# Swaps on a nanobody against an Hsp90 ATPase activator family protein

The target is an Activator of Hsp90 ATPase 1 family protein from Bacillales; the sequence shown may be one domain of it. The structures here, and the effects on binding drawn from them, were all computed, and no experiment has tested them.

Target: MSTVKSHVEGTTLIMERLFKAPRQLVFEAFSTPAHLEKWWGPSGWETKVYSFDFKPGGIWHYCMTCVDKEQGDFYGMESWGKSTFIDIDPYSRIVYTDAFSDADGHVNPDLPVMTITNEFLDTSEGTLFISRSEFPNEEALQQVVEMGAVEGFTSQLDRLEAIVSQ

The binder is a nanobody of 120 residues, numbered sequentially along the chain.

Starting design: QVKLQQSGGGLVQPGGSLRLSCAASESFFSVSDMGWYRQAPGNQRELVATITSRGITNYADSVKGRFTISRDNAKNTVYLQMNNLEPGDTAVYYCNLKLLSLGSLPYEYWGQGTQVTVSS

This is the structural model for those sequences.
Amino acid sequence: MSTVKSHVEGTTLIMERLFKAPRQLVFEAFSTPAHLEKWWGPSGWETKVYSFDFKPGGIWHYCMTCVDKEQGDFYGMESWGKSTFIDIDPYSRIVYTDAFSDADGHVNPDLPVMTITNEFLDTSEGTLFISRSEFPNEEALQQVVEMGAVEGFTSQLDRLEAIVSQ
Amino acid sequence: QVKLQQSGGGLVQPGGSLRLSCAASESFFSVSDMGWYRQAPGNQRELVATITSRGITNYADSVKGRFTISRDNAKNTVYLQMNNLEPGDTAVYYCNLKLLSLGSLPYEYWGQGTQVTVSS
């Protein structure tokens, strides 16, 4: 099991993980709606993809639903997200925004929007995945870290490992 | 840094009505599930009513038909209309906000509490 490394630079949260899997397979986990439905979201939550247009300017609209009764009154809760792809370098890099939305895809402009750069680098041991999440300001970054962003994203990357490992 | 400011409450006679309000300080309200909980002395905090970000409501059996939860996303405010109040409704009422931030763990915030007393 690979360790997730994280640190902060200014307004950017940086997360790194080595996946013992080919770069193509790791990249496809981010570019395939059926794969995203298996790993996107924290442990105990299931994701459904409603729109997914994997190209610059394309929209990714999704809902995470808590299916874990051990999480108490969160069980059954929905959280909607909307991403816009900015740039895609096949098998190497994905740049996109990620924002809260409602079920109709409306984004509240007063809520923070992240800009995320995911890089997929070949190594002798597999794929080095580097995620840079840029927040609008340090306060927004600090708030999300205090809410457990490092733990939540680590949980997501563990779920990703499960689908790219045999 | 969500702050929940509650208002309303007070003393009322059986059969009376009260309206509780809870205003959130930030725009996260529109993407959050809201709820009202209550705690009488010596008891555990119990769920009264919830309303999802999409407006879907749920009620505890003890308050169905008497209480109504609603939300106004433009004002970042959730309400609890309490009708036909009974002495058993006496409690401190707490507003609750639940949020799953992008890439984070589920998180919740609580209001300061509002006393409701139904005289016998």

In its modelled pose, the starting design leaned mostly on CDR3. Leu99, Leu100 and Leu102 met a greasy surface that included the target's Trp45, Met64, Phe100 and Met147. Lys98 lay against the target's Asp73, Phe74 and Met77, while Pro106 covered Trp45 and Phe74. Gly103 made a backbone-to-backbone hydrogen bond with the target's Phe153. From CDR1, Phe28 and Val31 reached Phe100 and Leu111, and in CDR2 Arg54 formed a salt bridge with the target's Glu78. Each trial below was made on the best design so far, which at the outset was this one.

1. The first swap was S27E, in CDR1. Ser27 had only light contact with the target's Asp110 and Leu111. The binder was changed by S27E, and what followed for predicted binding was no clear net effect, so the best design so far stayed as it was. Glu27 touched Leu111, Pro112 and Gln143 just as lightly. A side chain this loosely engaged probably has little to gain or lose, even when it gains a charge.

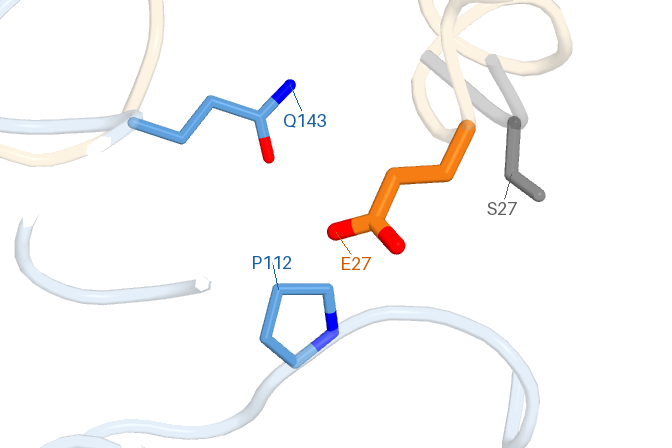
Close-up of S27E with the target's Pro112 and Gln143; the old side chain is gray, the new one orange and the target's residues blue. Dashes in these pictures mark polar contacts in a single prediction; the discussion ignores those that don't recur across predictions.

2. The same position was then given a greasy side chain, S27I, replacing the serine that grazed Asp110 and Leu111. S27I probably made no real difference to binding, by the model's estimate, and it was not carried forward. Ile27 now rested against the target's Gln143, and the neighboring Phe28 gained Val144 and Met147 but gave up Leu111. The gains and losses may roughly have cancelled.

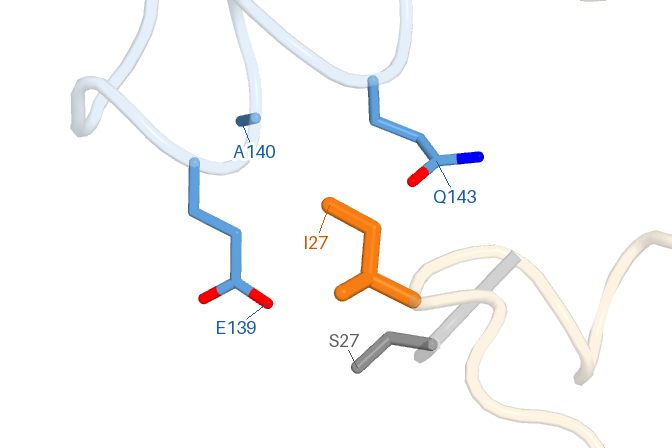
Close-up of S27I with the target's Glu139, Ala140 and Gln143.

3. The next swap, R54Y, was in CDR2. Arg54 held a salt bridge with the target's Glu78 and lay against Ala103. Predicted affinity following R54Y turned out far lower, and Arg54 was kept. The model did not place the variant reliably, so its new contacts are unknown. Tyrosine carries no positive charge to pair with Glu78, which is a likely part of the loss.

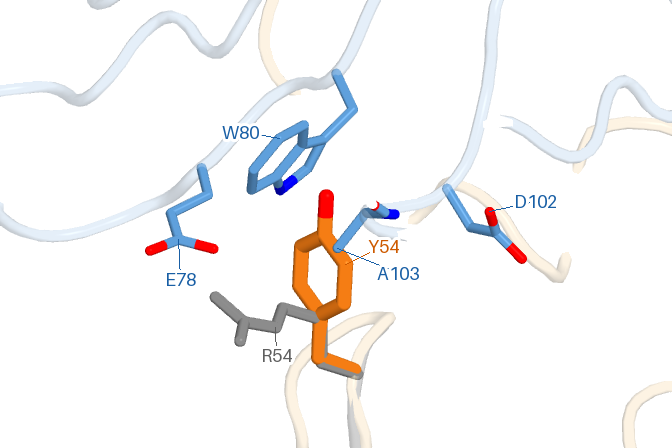
Close-up of R54Y, laid onto the earlier design's pose, with the target's Glu78, Trp80, Asp102 and Ala103.

4. In CDR3, the swap was G103S. Gly103 had no side chain to offer, but its backbone hydrogen-bonded to the backbone of the target's Phe153. The binder was changed by G103S, and what followed for binding was a predicted impairment, so glycine stayed. Ser103 made only loose contact with Ala149, Gly152, Phe153 and Gln156, and the hydrogen bond was gone. The added side chain, small as it is, probably disturbed a close backbone approach.

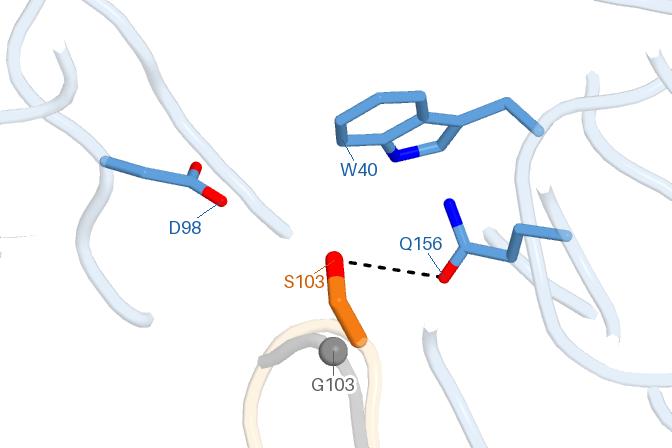
Close-up of G103S with the target's Trp40, Asp98 and Gln156.

5. Two residues along, the swap was L105P. Leu105 sat against the target's Gly148, Glu151 and Gly152, where a helix begins. L105P probably impairs binding severely, according to the prediction, and it was dropped. No dependable pose came out, so the contacts cannot say what went wrong. Proline restricts the backbone, and this loop may not tolerate that here.

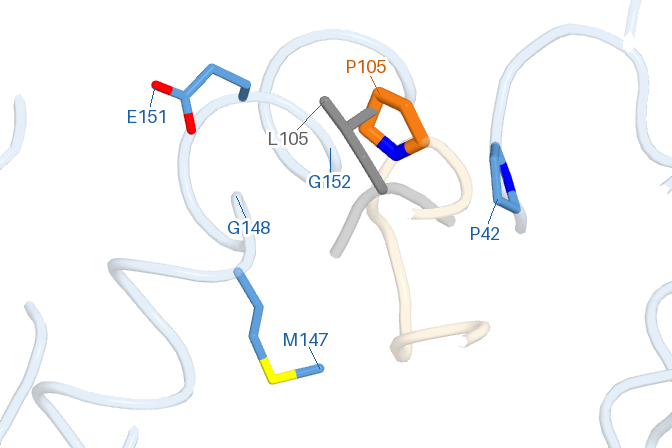
Close-up of L105P with the target's Pro42, Met147, Gly148, Glu151 and Gly152.

6. Proline was also tried earlier in the loop, as L99P. Leu99 filled a space between the target's Phe100 and Met147. Predicted affinity following L99P turned out far lower, and Leu99 was retained. Again the modelled placement was too uncertain to read contacts from. Proline's rigid ring is a plausible culprit, since it limits the shapes the loop can take.

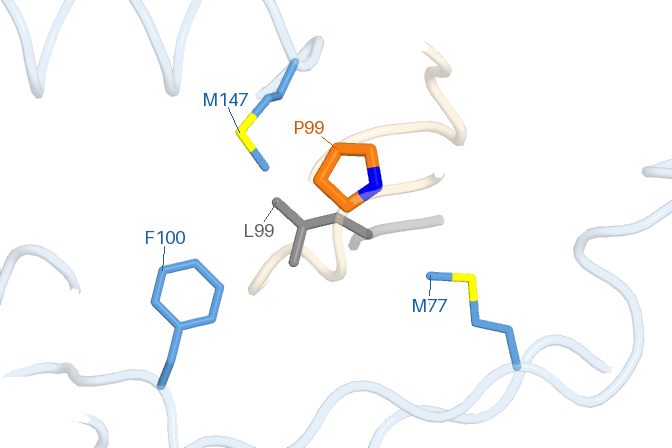
Close-up of L99P with the target's Met77, Phe100 and Met147.

7. The swap S104I replaced a small polar residue in CDR3 with a larger greasy one. Ser104 had rested on the target's Met147 and Ala149. The binder was changed by S104I, and what followed for binding was impairment, as modelled; the serine stayed. Ile104 moved to Gly152 and Phe153, and Leu102 gained Val144. Meanwhile Leu99 lost both Phe100 and Met147, and the backbone of Leu100 lost its hydrogen bond to Ser79. The bulkier side chain probably cost its neighbors more than it brought.

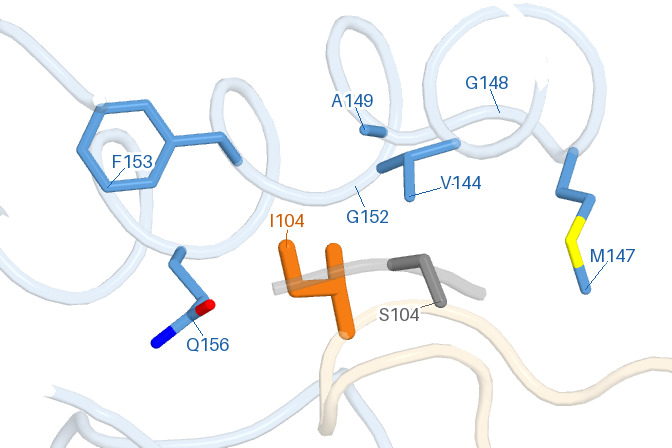
Close-up of S104I with the target's Val144, Met147, Gly148, Ala149, Gly152, Phe153 and Gln156.

8. L100A trimmed a large side chain to a small one. Leu100 was set among the target's Pro42, Trp45, Met64 and Ser79, with its backbone hydrogen-bonded to Ser79. L100A probably impairs binding, the model suggests, so it was not kept. Ala100 retained the backbone hydrogen bond but touched only Trp45 with its side chain. The likely cost is lost greasy contact.

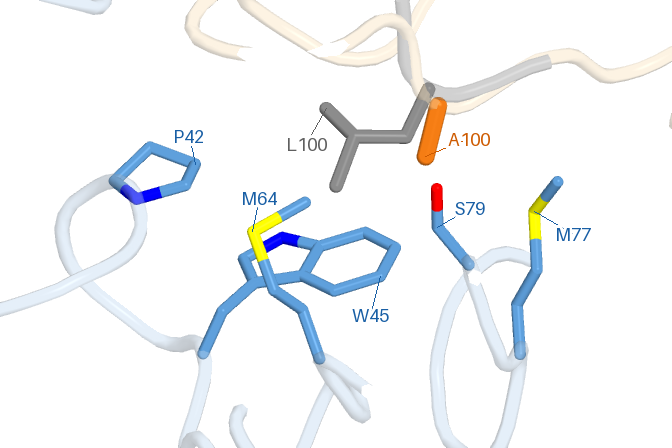
Close-up of L100A with the target's Pro42, Trp45, Met64, Met77 and Ser79.

9. In CDR1, the swap was D33S, which removed a negative charge. Asp33 lay against the target's Met77. Predicted affinity following D33S turned out lower, and Asp33 stayed. Ser33 still rested on Met77, so the listed contacts do not explain the drop.

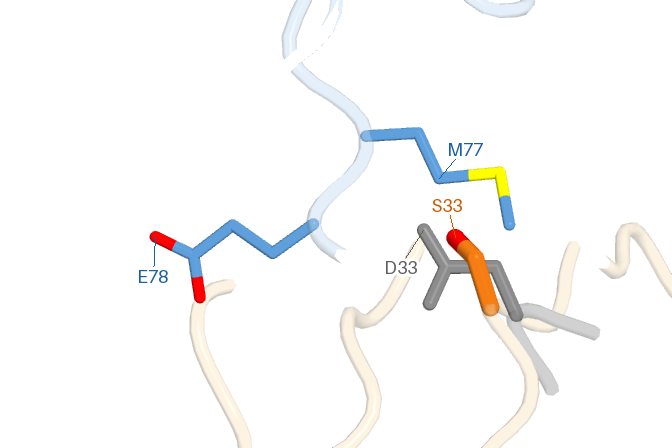
Close-up of D33S with the target's Met77 and Glu78.

10. F28W exchanged one aromatic residue in CDR1 for a larger one. Phe28 covered the target's Phe100, Leu111 and Pro112. The binder was changed by F28W, and what followed was no clear net effect on predicted binding, so phenylalanine remained. Trp28 kept all three contacts and added Met147. Both side chains are large and aromatic, which probably explains why they ranked alike; the extra contact brought no visible benefit.

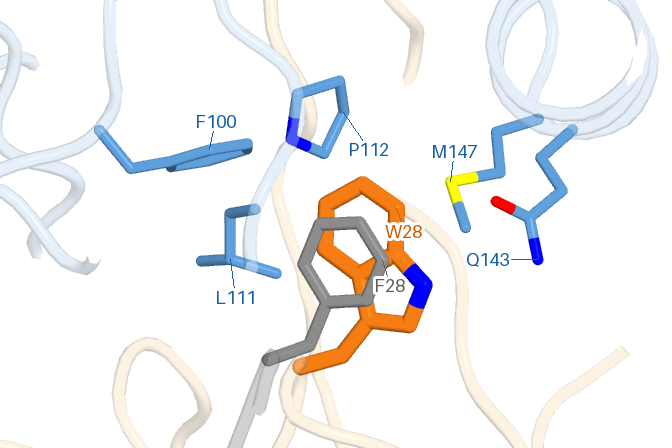
Close-up of F28W with the target's Phe100, Leu111, Pro112, Gln143 and Met147.

11. Position 54 was tested again, this time with R54G, which removed the whole side chain that bridged to the target's Glu78 and lay on Ala103. R54G probably impairs binding, by computation, and the arginine was kept once more. Gly54 had no steady contact with the target. Losing the charge pair is the likely reason, as it may have been with tyrosine.

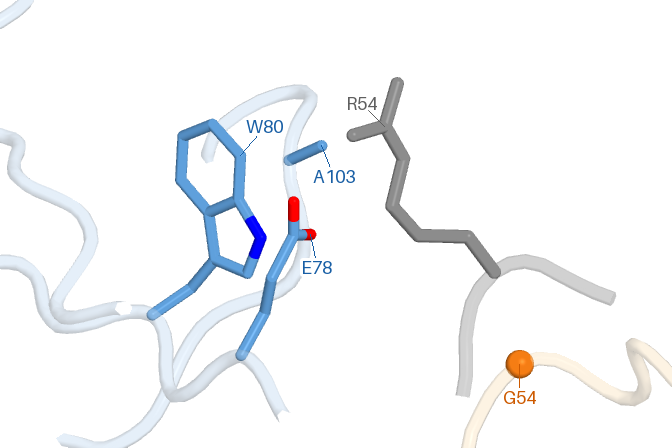
Close-up of R54G with the target's Glu78, Trp80 and Ala103.

12. P106L replaced a proline near the end of the CDR3 contact stretch. Pro106 covered the target's Trp45 and Phe74. Predicted affinity following P106L turned out far lower, and the proline stayed. Leu106 kept Phe74 but lost Trp45. Nearby, Leu99 and Ser104 both lost Met147, while Leu105 gained Met147 and Ala149 but let go of Gly152. The loop probably settled differently without the rigid proline.

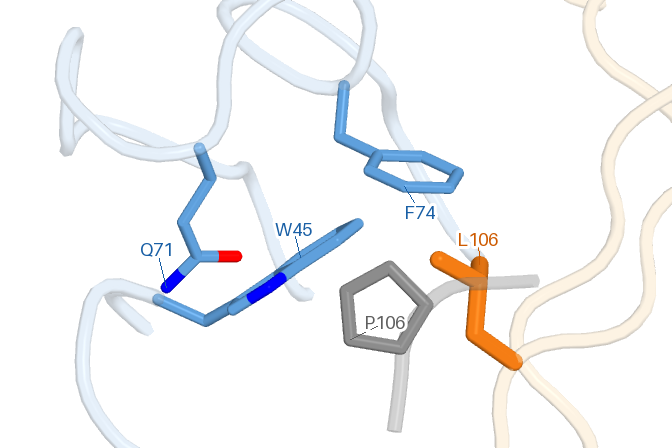
Close-up of P106L with the target's Trp45, Gln71 and Phe74.

13. L99I exchanged one greasy side chain for another of equal size but different branching. Leu99 touched the target's Phe100 and Met147. The binder was changed by L99I, and what followed for binding was a predicted enhancement. The swap was carried forward, making the best design so far the starting design plus L99I. Ile99 was modelled against Phe100 alone, so the contact list does not account for the gain; the branched shape may simply suit this spot better.

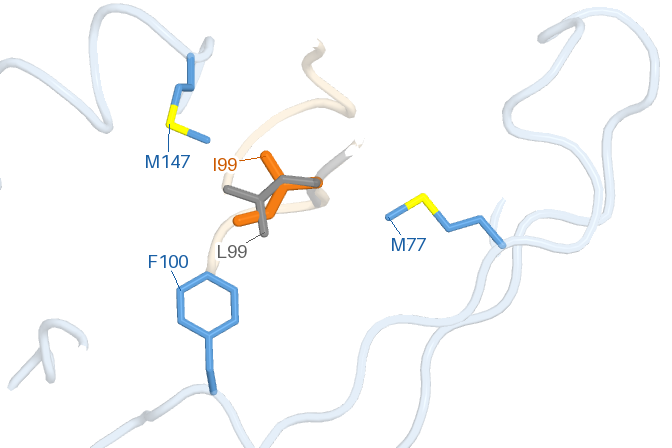
Close-up of L99I with the target's Met77, Phe100 and Met147.

14. With Ile99 in place, the next swap was K98L. Lys98 lay along the target's Asp73, Phe74 and Met77. K98L probably impairs binding severely, the prediction says, and Lys98 was kept. Leu98 touched the same three residues, so contact alone was not the issue. Leucine has no positive charge to set against Asp73, and the binder's own Glu108 was now close to that aspartate, negative beside negative.

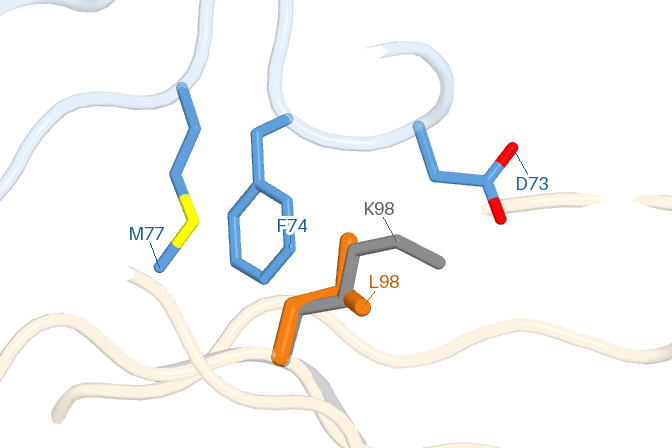
Close-up of K98L with the target's Asp73, Phe74 and Met77.

15. Position 104 was revisited with S104F, a large aromatic in place of the serine that rested on the target's Met147 and Ala149. Predicted affinity following S104F turned out much the same, so the best design so far did not change. Phe104 reached a new group: Trp40, Pro42, Tyr62, Met64 and Gln156. In exchange, the backbone of Leu100 lost its hydrogen bond to Ser79, and Leu102 lost Asp98. New aromatic contact probably paid for those losses without exceeding them.

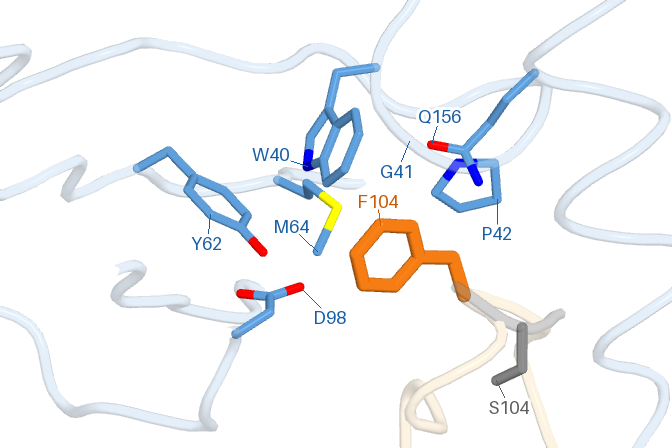
Close-up of S104F with the target's Trp40, Gly41, Pro42, Tyr62, Met64, Asp98 and Gln156.

16. The last swap was L102Q, a greasy residue traded for a polar one. Leu102 touched the target's Asp98, Ala99, Phe100 and Met114. The binder was changed by L102Q, and what followed for binding was a further predicted enhancement, so it was carried forward alongside L99I. Gln102 lay against Trp40, Tyr62 and Met64 and hydrogen-bonded to Gln156. A polar side chain that can pair with Gln156 while still covering aromatic surface probably suits this spot better than leucine.

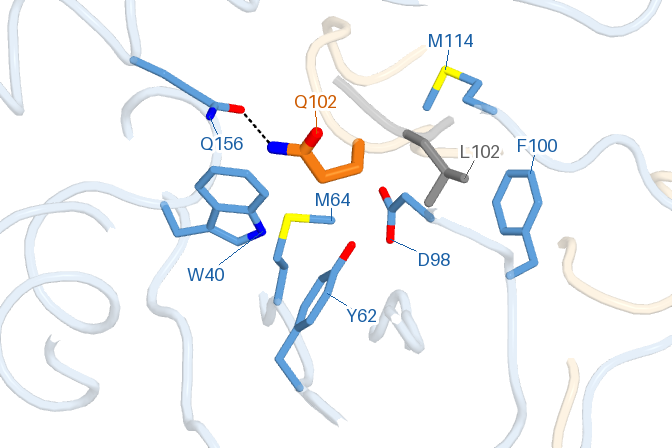
Close-up of L102Q with the target's Trp40, Tyr62, Met64, Asp98, Phe100, Met114 and Gln156.

The overall best was therefore the starting design with L99I and L102Q. It was predicted to bind far better than the start, and its interface was modelled with confidence.

Final design: QVKLQQSGGGLVQPGGSLRLSCAASESFFSVSDMGWYRQAPGNQRELVATITSRGITNYADSVKGRFTISRDNAKNTVYLQMNNLEPGDTAVYYCNLKILSQGSLPYEYWGQGTQVTVSS

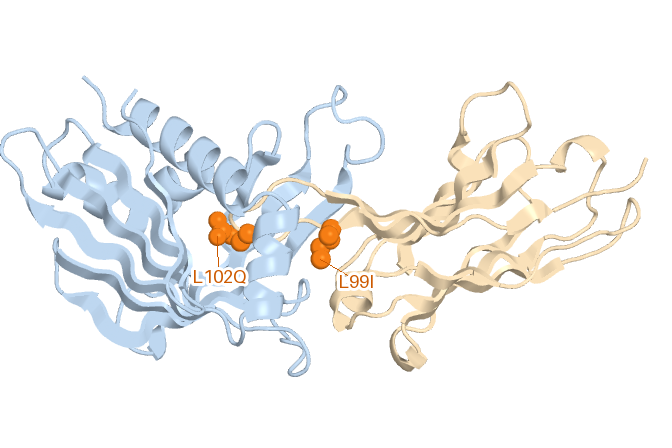
The whole final complex, with the target in pale blue, the binder in pale orange and the side chains that differ from the start as orange spheres.

What does this target want from a binder? The predictions favor a CDR3 that carries most of the interface. Position 100 wants a large greasy side chain among Pro42, Trp45 and Met64, since alanine fell short. Position 99 favored isoleucine over leucine, and position 102 favored glutamine, which can reach Gln156. Position 98 wants a positive charge near Asp73, and position 54 wants one opposite Glu78: both replacements tried at 54 lost ground.

The predictions also favor leaving the loop's shape alone. That means glycine at 103, proline at 106, and no proline at 99 or 105. Position 104 is less settled: isoleucine ranked worse than serine, but phenylalanine, tried after L99I was in place, about equalled it. In CDR1, Asp33 is better kept, though the reason is unclear. Position 28 accepted either large aromatic, and position 27 tolerated every swap tried, so neither offered an easy gain. Above all, avoid removing charges that face the target's acidic residues, and do not assume that more contacts mean tighter predicted binding.